The target was an ABC transporter substrate-binding protein from Actinomycetes.

Target sequence: MNQEISGLSSMATRPVLADLSEHLRHSCGIPVRFESAGGVEVARRVREGTEADLLVLAAGALAELAEEGLVLTDTARPLWVSQVVAAVPDGAPAPALDSEADLRAALLSATAVAYSTGPSGTALLALITRLGLASTLADRLVQAPPGVPAGSLLSAGRADLAFQQRSELTGLPGVLVLGPLPGDTAIDSVFSAGVLASSGQPGRAREVLDLLGSDAASEIARAKGMRAIGPENL

Starting minibinder sequence: SISFYDEESKEIIRMFREELKEAYDKRDDSEKSKKKLNKMFQILLNLLYYLGFSKLYDELEEILKNGSDDEEIYEKVMELLESI

This is the structural model for those sequences.
């Protein structure tokens, strides 16, 4: 009777899932709706019993919930890779990012470095710590408020360098996306999906899950700054 | 429940501890220096939360809430991090 497929996702996949839900509704007649929040908050909601059909999270978090019996393990699969990228204000000089030395120079030259409250932001803090730059940069780090893209601080003149998932920076006005971080400084996240154990319509959820891995979905993901993971069995 | 980051996560916190010690040792009485130390403590909160050190996160939050000055807070934070 109720035919809408409901899902929960992290903020990083929100742009892809919004476009994909619209595509499924218009092209396939399948009503799908995702609610997005920070990945830690989404996992907490699942553990506290929030009901939905599909879950899209970073691979490690999804695997953990599957081990807890909250995701149907045989449905869990990787979908997309998202990279943390650097960005500058449109029209500003673009720093080189070909090496760790270039990344260090870009960070040290920045007056204000924007990052998010989500996993990309804390991954940046961990990277800065690994590079030995946490003390040096502490006064220059500016965290975007929850739900605000870190890239919007660039166009607002509040930062001259920003880091966030490419999917959250792509298409922002006034923002020039530079590229992923070089070599061993790369921050890449695999996002996986699965059917929640709480789903009242797991058969339909599996069908929609298969469509998230379709060629059409892969093209939508690429347009939003994520790379599709091909069939995991290749 | 963050077993995937256990040893790498500990190493990140150890590296941060060394940077915090250096920042503290190089401090002066300026508002800029005090503000920098407070930023370092907030970065540590974020790292502990993200890396799954929830007990240490709670203890750090209490230290920051109840501390009277930067020296007292610093000493308690360094003692807290000795377990890593």
């Amino acid at each position: 009777m109720n035919q809408e497929i409901s899902g929960l996702s992290s903020m990083a996949t929100r742009p892809v899932l919004a476009d994909l839900s619209e595509h499924l509704r218009h092209s396939c007649g399948i009503p799908v709706r995702f609610e997005s929040a920070g990945g830690v908050e989404v996992a907490r909601r699942v553990r506290e019993g929030t009901e939905a059909d599909l879950l899209v999270l970073a691979a490690g978090a999804l695997a953990e919930l599957a081990e807890e019996g909250l995701v149907l393990t045989d449905t869990a699969r990787p979908l997309w890779v998202s990279q943390v990228v650097a960005a500058v204000p449109d029209g500003a000089p673009a720093p080189a990012l070909d090496s760790e030395a270039d990344l260090r120079a870009a960070l040290l030259s920045a007056t204000a470095v924007a990052y998010s409250t989500g996993p990309s932001g804390t991954a940046l803090l961990a990277l800065i710590t690994r590079l030995g730059l946490a003390s040096t940069l502490a006064d220059r780090l500016v965290q975007a408020p929850p739900g605000v893209p870190a890239g919007s601080l660039l166009s607002a003149g509040r930062a001259d360098l920003a880091f966030q998932q490419r999917s959250e920076l792509t298409g922002l006005p006034g923002v020039l996306v530079l590229g992923p971080l070089p070599g061993d400084t790369a921050i890449d996240s695999v996002f996986s999906a699965g059917v929640l154990a709480s789903s009242g319509q797991p058969g339909r959820a599996r069908e929609v899950l298969d469509l998230l891995g379709s060629d059409a979905a892969s093209e939508i993901a690429r347009a939003k700054g994520m790379r599709a993971i091909g069939p995991e069995n290749l | 429940s963050i077993s995937f980051y256990d040893e790498e996560s500990k190493e990140i916190i150890r590296m941060f501890r060394e940077e915090l010690k250096e920042a503290y040792d190089k401090r002066d009485d300026s508002e800029k220096s005090k503000k920098k130390l407070n930023k370092m403590f907030q970065i540590l909160l974020n790292l502990l939360y993200y890396l799954g050190f929830s007990k240490l996160y709670d203890e750090l939050e209490e230290i920051l809430k109840n501390g009277s000055d930067d020296e007292e807070i610093y000493e308690k934070v360094m003692e807290l991090l000795e377990s890593i």

All structures and effects described here were computed, and none has been confirmed by experiment.

The mutant I12Y+K36N was a far poorer predicted binder than the starting design, which served as the reference. In that design, Ile12 of the binder's first helix lay against target Ala126 and Thr129, while Lys36 of the second helix hydrogen-bonded to target Ser135, including its backbone. The mutant could not be placed reliably. Tyrosine may have been too bulky, or asparagine too short to keep those bonds.

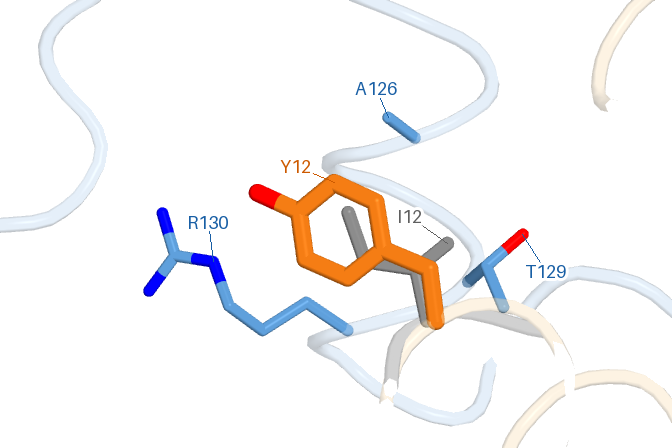
I12Y overlaid on the reference pose near target Ala126, Thr129 and Arg130, with the old side chain gray, the new one orange and target residues blue. These views use one predicted model apiece and draw its polar contacts as dashes; the text counts only contacts that most of the models share.

With E19L+K39Y, the modelled interaction became weaker. Glu19, in the binder's first helix, had accepted hydrogen bonds from the target backbone at Leu133, Ala134 and Ser135. Leucine rested on target Thr129, Gly132 and Ala134 but could not form such bonds. In the second helix, Tyr39 kept the lysine's contact with target Ala138 and added Asp139. Elsewhere, binder Tyr50 gained a bond to the backbone of target Thr117, while binder Lys36 lost its packing and backbone bond at Ser135. The new contacts apparently did not repay the lost bonds.

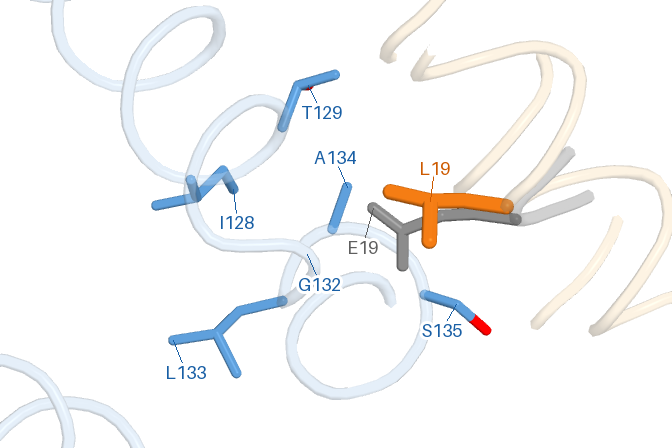
E19L beside target Thr129 and Gly132 to Ser135.

E19D+K39I was much less likely to bind, by the model, and gave no dependable pose. Aspartate kept the charge of binder Glu19 with a shorter reach toward the target backbone, while isoleucine put a branched, nonpolar group where Lys39 had met target Ala138. Their effects could not be separated.

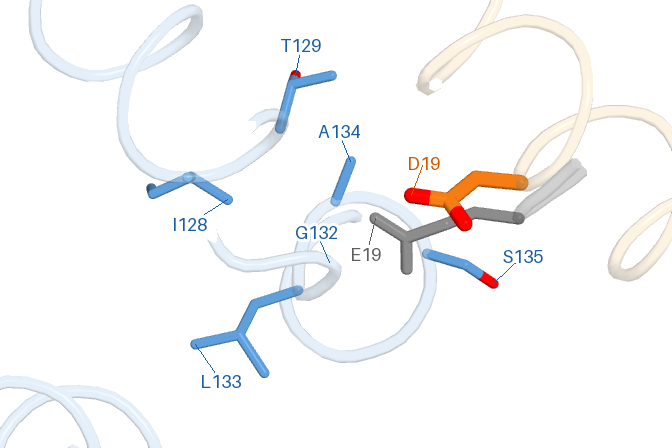
E19D beside target Gly132, Leu133, Ala134 and Ser135.

F16Q+Y50F was predicted to destabilize the complex greatly. Binder Phe16, in the first helix, had covered target Thr129 and Ala134, and Tyr50, in the second, had lain on target Pro119, Thr122 and Ala123. No trustworthy arrangement emerged for the mutant. Exchanging a hydrophobic ring for polar glutamine was chemically more drastic than removing a hydroxyl, making F16Q the likelier cause.

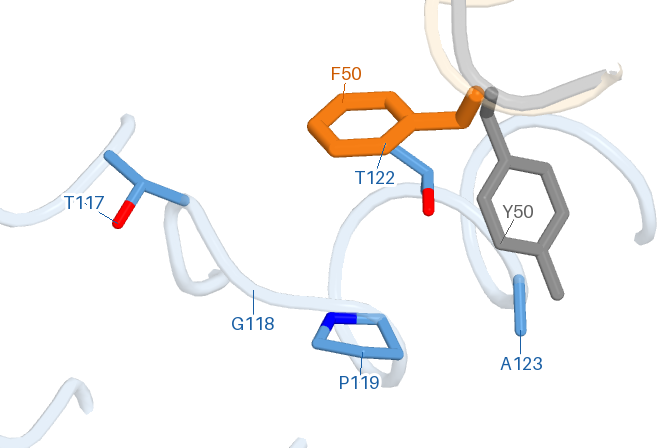
Y50F overlaid on the reference pose near target Pro119, Thr122 and Ala123.

The modelled interaction was also far weaker for E19R+L47R, whose position on the target was uncertain. Arginine at binder position 19 offered hydrogen-bond donors to backbone groups that had been paired with an acceptor. Replacing Leu47, in the second helix, brought a charge to the nonpolar surface of target Leu125 and Ala126. Either mismatch could have been responsible.

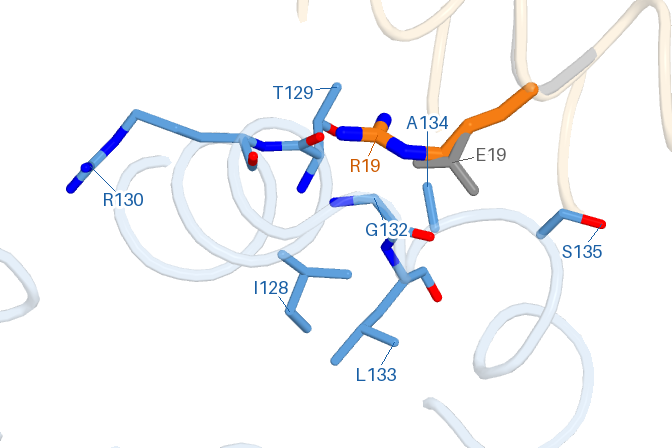
E19R overlaid on the reference pose near target Gly132 to Ser135.

A23K+K35E made a much poorer predicted binder, again without a reliable pose. Ala23, in the binder's first helix, had only grazed target Ser135, and Lys35, in the second, had no consistent target contact. These sparse contacts did not explain the loss, although a long lysine might have crowded the region around Ser135.

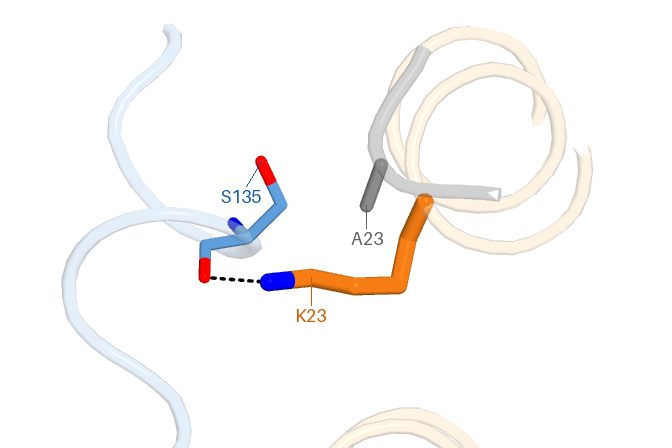
A23K beside target Ser135.

N46S+L51F was more likely to bind, by the model. Both replacements lay in the binder's second helix. Asn46 had rested on target Leu125, whereas the smaller serine only brushed Leu125 and Thr122. Phe51 just reached target Ala126, where leucine had made no lasting contact, and binder Leu47 gained contact with target Thr129. The two helices may have settled together more comfortably, though neither replacement could be credited alone. This mutant became the reference.

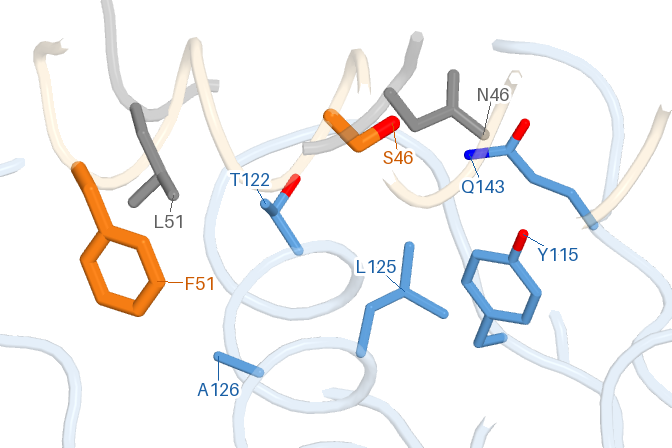
N46S+L51F near target Thr122, Leu125 and Ala126.

Adding F4Y+Y5T was predicted to stabilize the complex. Both positions lay in the binder's N-terminal loop, and neither had touched the target consistently. Tyr4 now leaned on target Ala126, while Thr5 still had no regular partner. The pair may have repositioned the loop so that an aromatic ring could cover the small alanine. Both replacements were carried into the new reference.

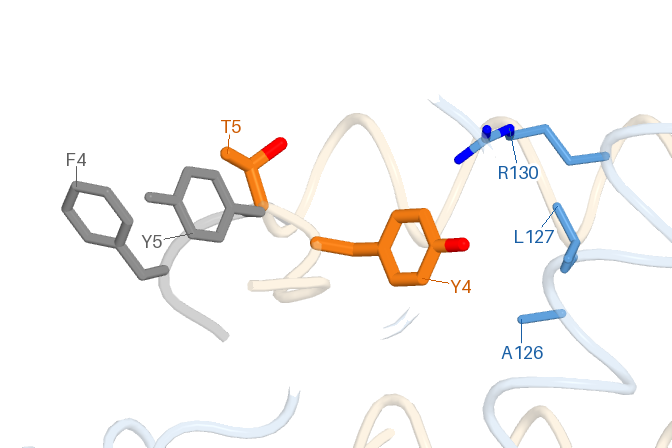
F4Y+Y5T near target Ala126, Leu127 and Arg130, with the earlier binder overlaid on the new pose.

M15Q+Y50F left predicted binding essentially unchanged and was not retained. In the binder's first helix, Met15 had lain against target Arg130, whereas glutamine only skimmed Thr129 and Gly132. Phe50 kept the tyrosine's contacts with target Thr122 and Ala123 and added Ala126, while binder Lys39 and Ile43 lost packing on target Leu141 and Leu125, respectively. The Tyr50 hydroxyl thus seemed dispensable, strengthening the earlier suspicion of F16Q.

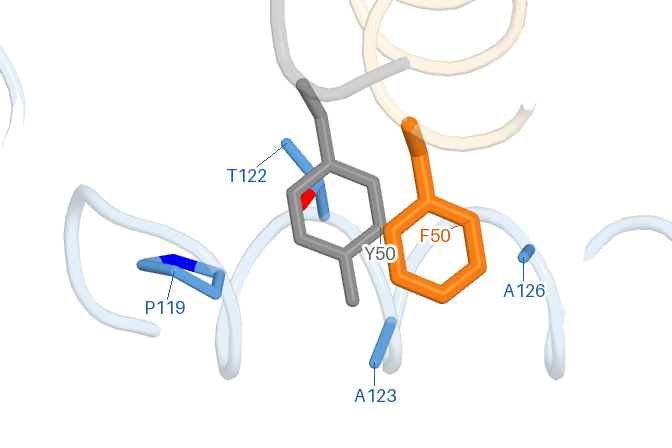
Y50F beside target Pro119, Thr122, Ala123 and Ala126.

For M40Q+S46I, in the binder's second helix, the modelled interaction weakened sharply. Met40 had packed against target Ser135, but glutamine made only glancing contact with Ser135 and Ala138. Ile46 pressed more fully than serine on target Thr122 and Leu125. Binder Glu19 gained a backbone bond to Leu133, yet Lys36 lost a bond and packing at Ser135, and Lys39 lost packing on Leu141. A polar group at 40 or extra bulk at 46 may have shifted the helix.

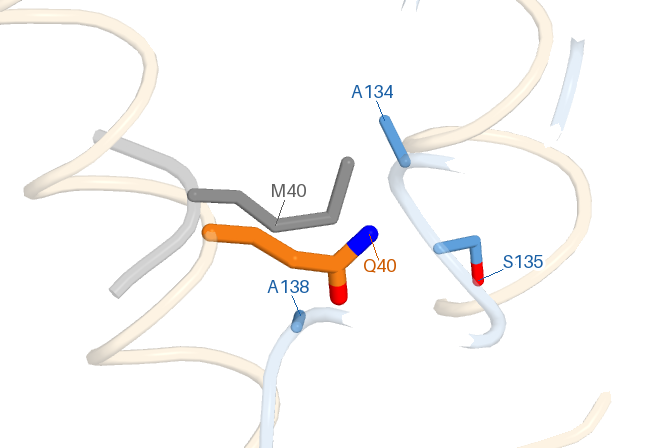
M40Q beside target Ala134, Ser135 and Ala138.

E19R+A23L was far less likely to bind, by the model. Binder Arg19 scarcely met target Gly132 and Ser135 and lacked the glutamate's backbone bonds to Ala134 and Ser135. Leu23 lay against Ser135, while binder Lys36 lost its packing and a bond there. New contacts from Lys36 to target Ala138 and from binder Met40 to Ala134 apparently could not offset this disruption.

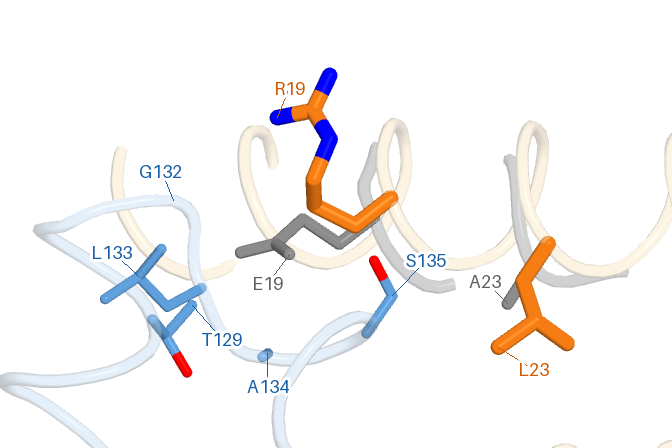
E19R+A23L near target Gly132, Ala134 and Ser135.

The combination I12Y+E19R was predicted to be strongly destabilizing, and no credible pose was found. It enlarged the binder residue facing target Thr129 and removed the acceptor facing the backbone of Ala134 and Ser135. Both replacements had appeared in earlier poor mutants, but never alone, so their shares remained unknown.

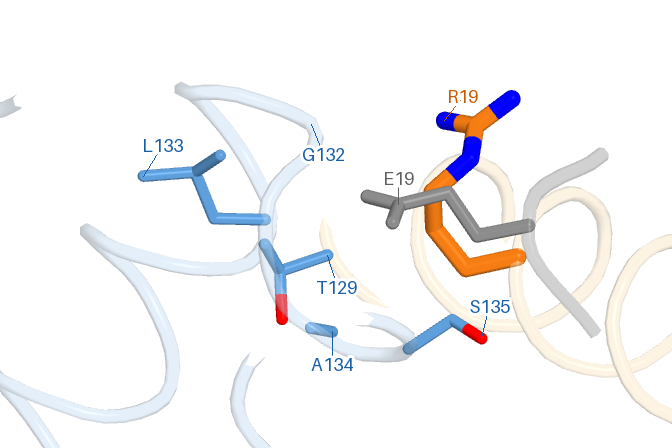
E19R beside target Thr129 and Gly132 to Ser135.

E19W+K32R likewise gave a much poorer predicted binder with no settled placement. Lys32, in the binder's second helix, had only lightly touched target Asp139, and arginine preserved its charge. Tryptophan was the more probable culprit, since it replaced the carboxylate at position 19 with a large ring unsuited to accepting backbone hydrogen bonds.

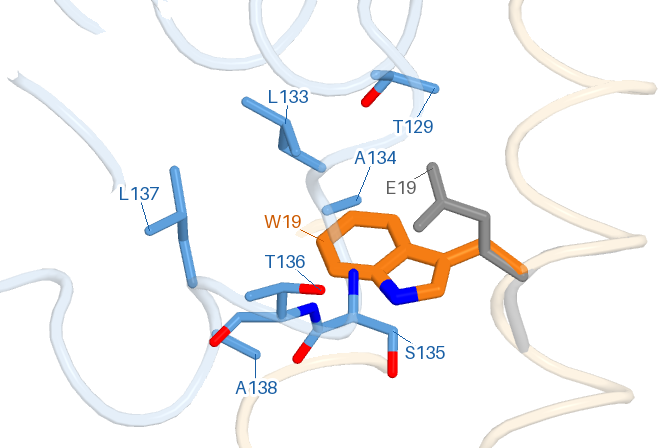
E19W overlaid on the reference pose near target Thr129, Leu133, Ala134 and Ser135.

With Y4F+K36H, the modelled interaction was about as strong as before, and the reference was kept. Binder Phe4 covered target Ala126 as tyrosine had, suggesting that the hydroxyl was unnecessary. His36 lacked the lysine's backbone bond to target Ser135 but hydrogen-bonded to and packed against both Ser135 and Asp139. This may have balanced the loss of contacts from binder Lys39 to target Leu141 and from Ile43 to Leu125.

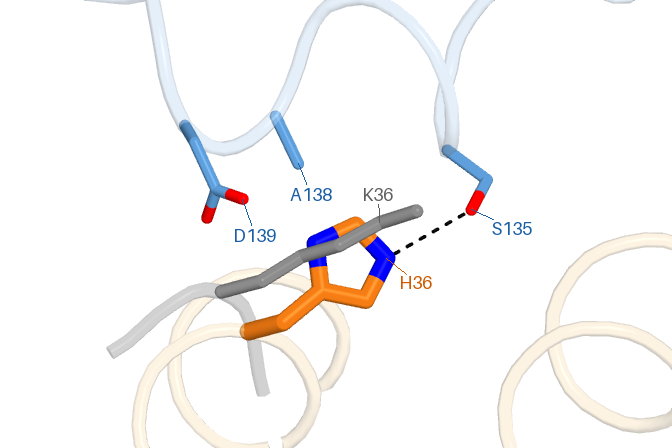
K36H beside target Ser135, Ala138 and Asp139.

I2M+Y49D was about as likely to bind as the reference, by the model, and was set aside. Ile2, in the binder's N-terminal loop, had rested on target Ile187 and formed a backbone-to-backbone hydrogen bond with Asp188. Methionine lost that bond but lay against both residues and Ala123. In the second helix, Asp49 gave up the tyrosine's contact with target Val40, and binder Lys39 no longer packed on Leu141. The Val40 contact therefore appeared expendable.

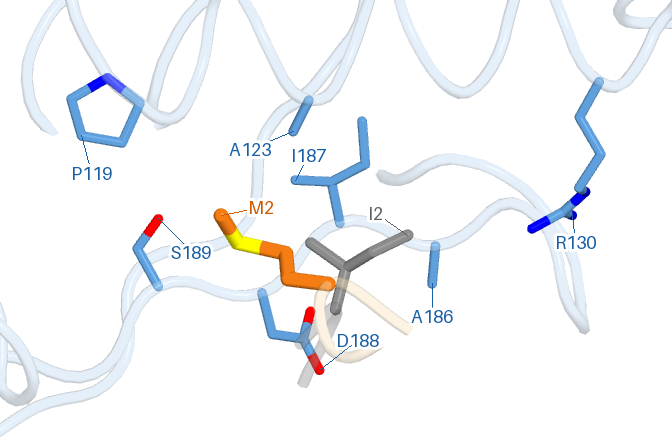
I2M near target Ala123, Ile187 and Asp188.

I2M+E19D was neither a better nor a poorer predicted binder to any clear degree, and the reference stood. Binder Met2 again traded the backbone bond for packing on target Ile187 and Asp188. Asp19 kept a backbone bond to target Ala134, though not to Ser135. Binder Lys36 lost a bond to Ser135, while Met40 gained contact with Ala134. A shorter acid could evidently serve here, so the loss with E19D+K39I may have reflected K39I or the earlier background.

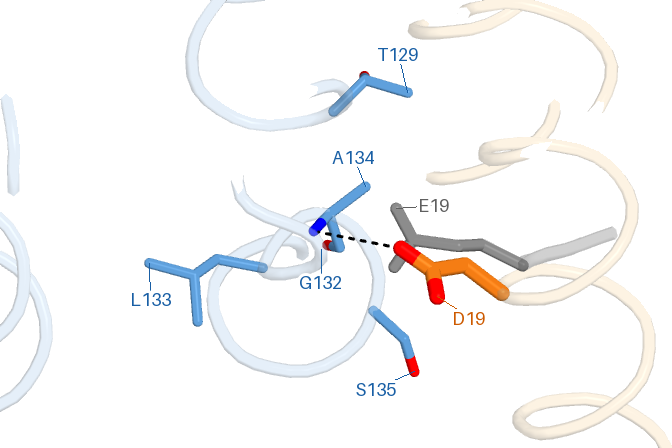
E19D beside target Gly132, Leu133, Ala134 and Ser135.

The best design overall carried F4Y+Y5T+N46S+L51F. It was a far better predicted binder than the starting design, and its interface was modelled with confidence.

Final sequence: SISYTDEESKEIIRMFREELKEAYDKRDDSEKSKKKLNKMFQILLSLLYYFGFSKLYDELEEILKNGSDDEEIYEKVMELLESI

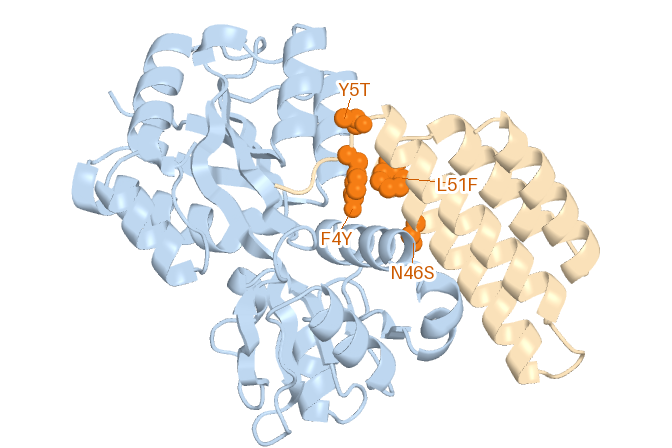
The final complex, with the target pale blue, the binder pale orange and side chains differing from the start shown as orange spheres.

Taken together, the predictions favored a binder that laid nonpolar side chains along the target helix from Thr122 to Arg130 and offered hydrogen bonds around Ala134 and Ser135. Binder Ile12, Phe16, Ile43 and Leu47 supplied much of the packing, with aromatic rings at 4, 50 and 51; tyrosine and phenylalanine both suited 4 and 50. The polar contacts called for an acid at binder position 19 and a hydrogen-bonding residue such as lysine or histidine at 36, alongside Met40 on target Ser135 and Lys39 on Ala138 and Leu141. Small residues were favored at binder positions 23 and 46, whereas 2, 15 and 49 tolerated the replacements tried.

Because replacements always came in pairs, the cautions remained inferences. The predictions argued most consistently against basic or hydrophobic residues at binder position 19. They also disfavored tyrosine at 12, polar or charged residues at 16, 40 and 47, and added packing that came at the cost of the hydrogen bonds around target Ser135.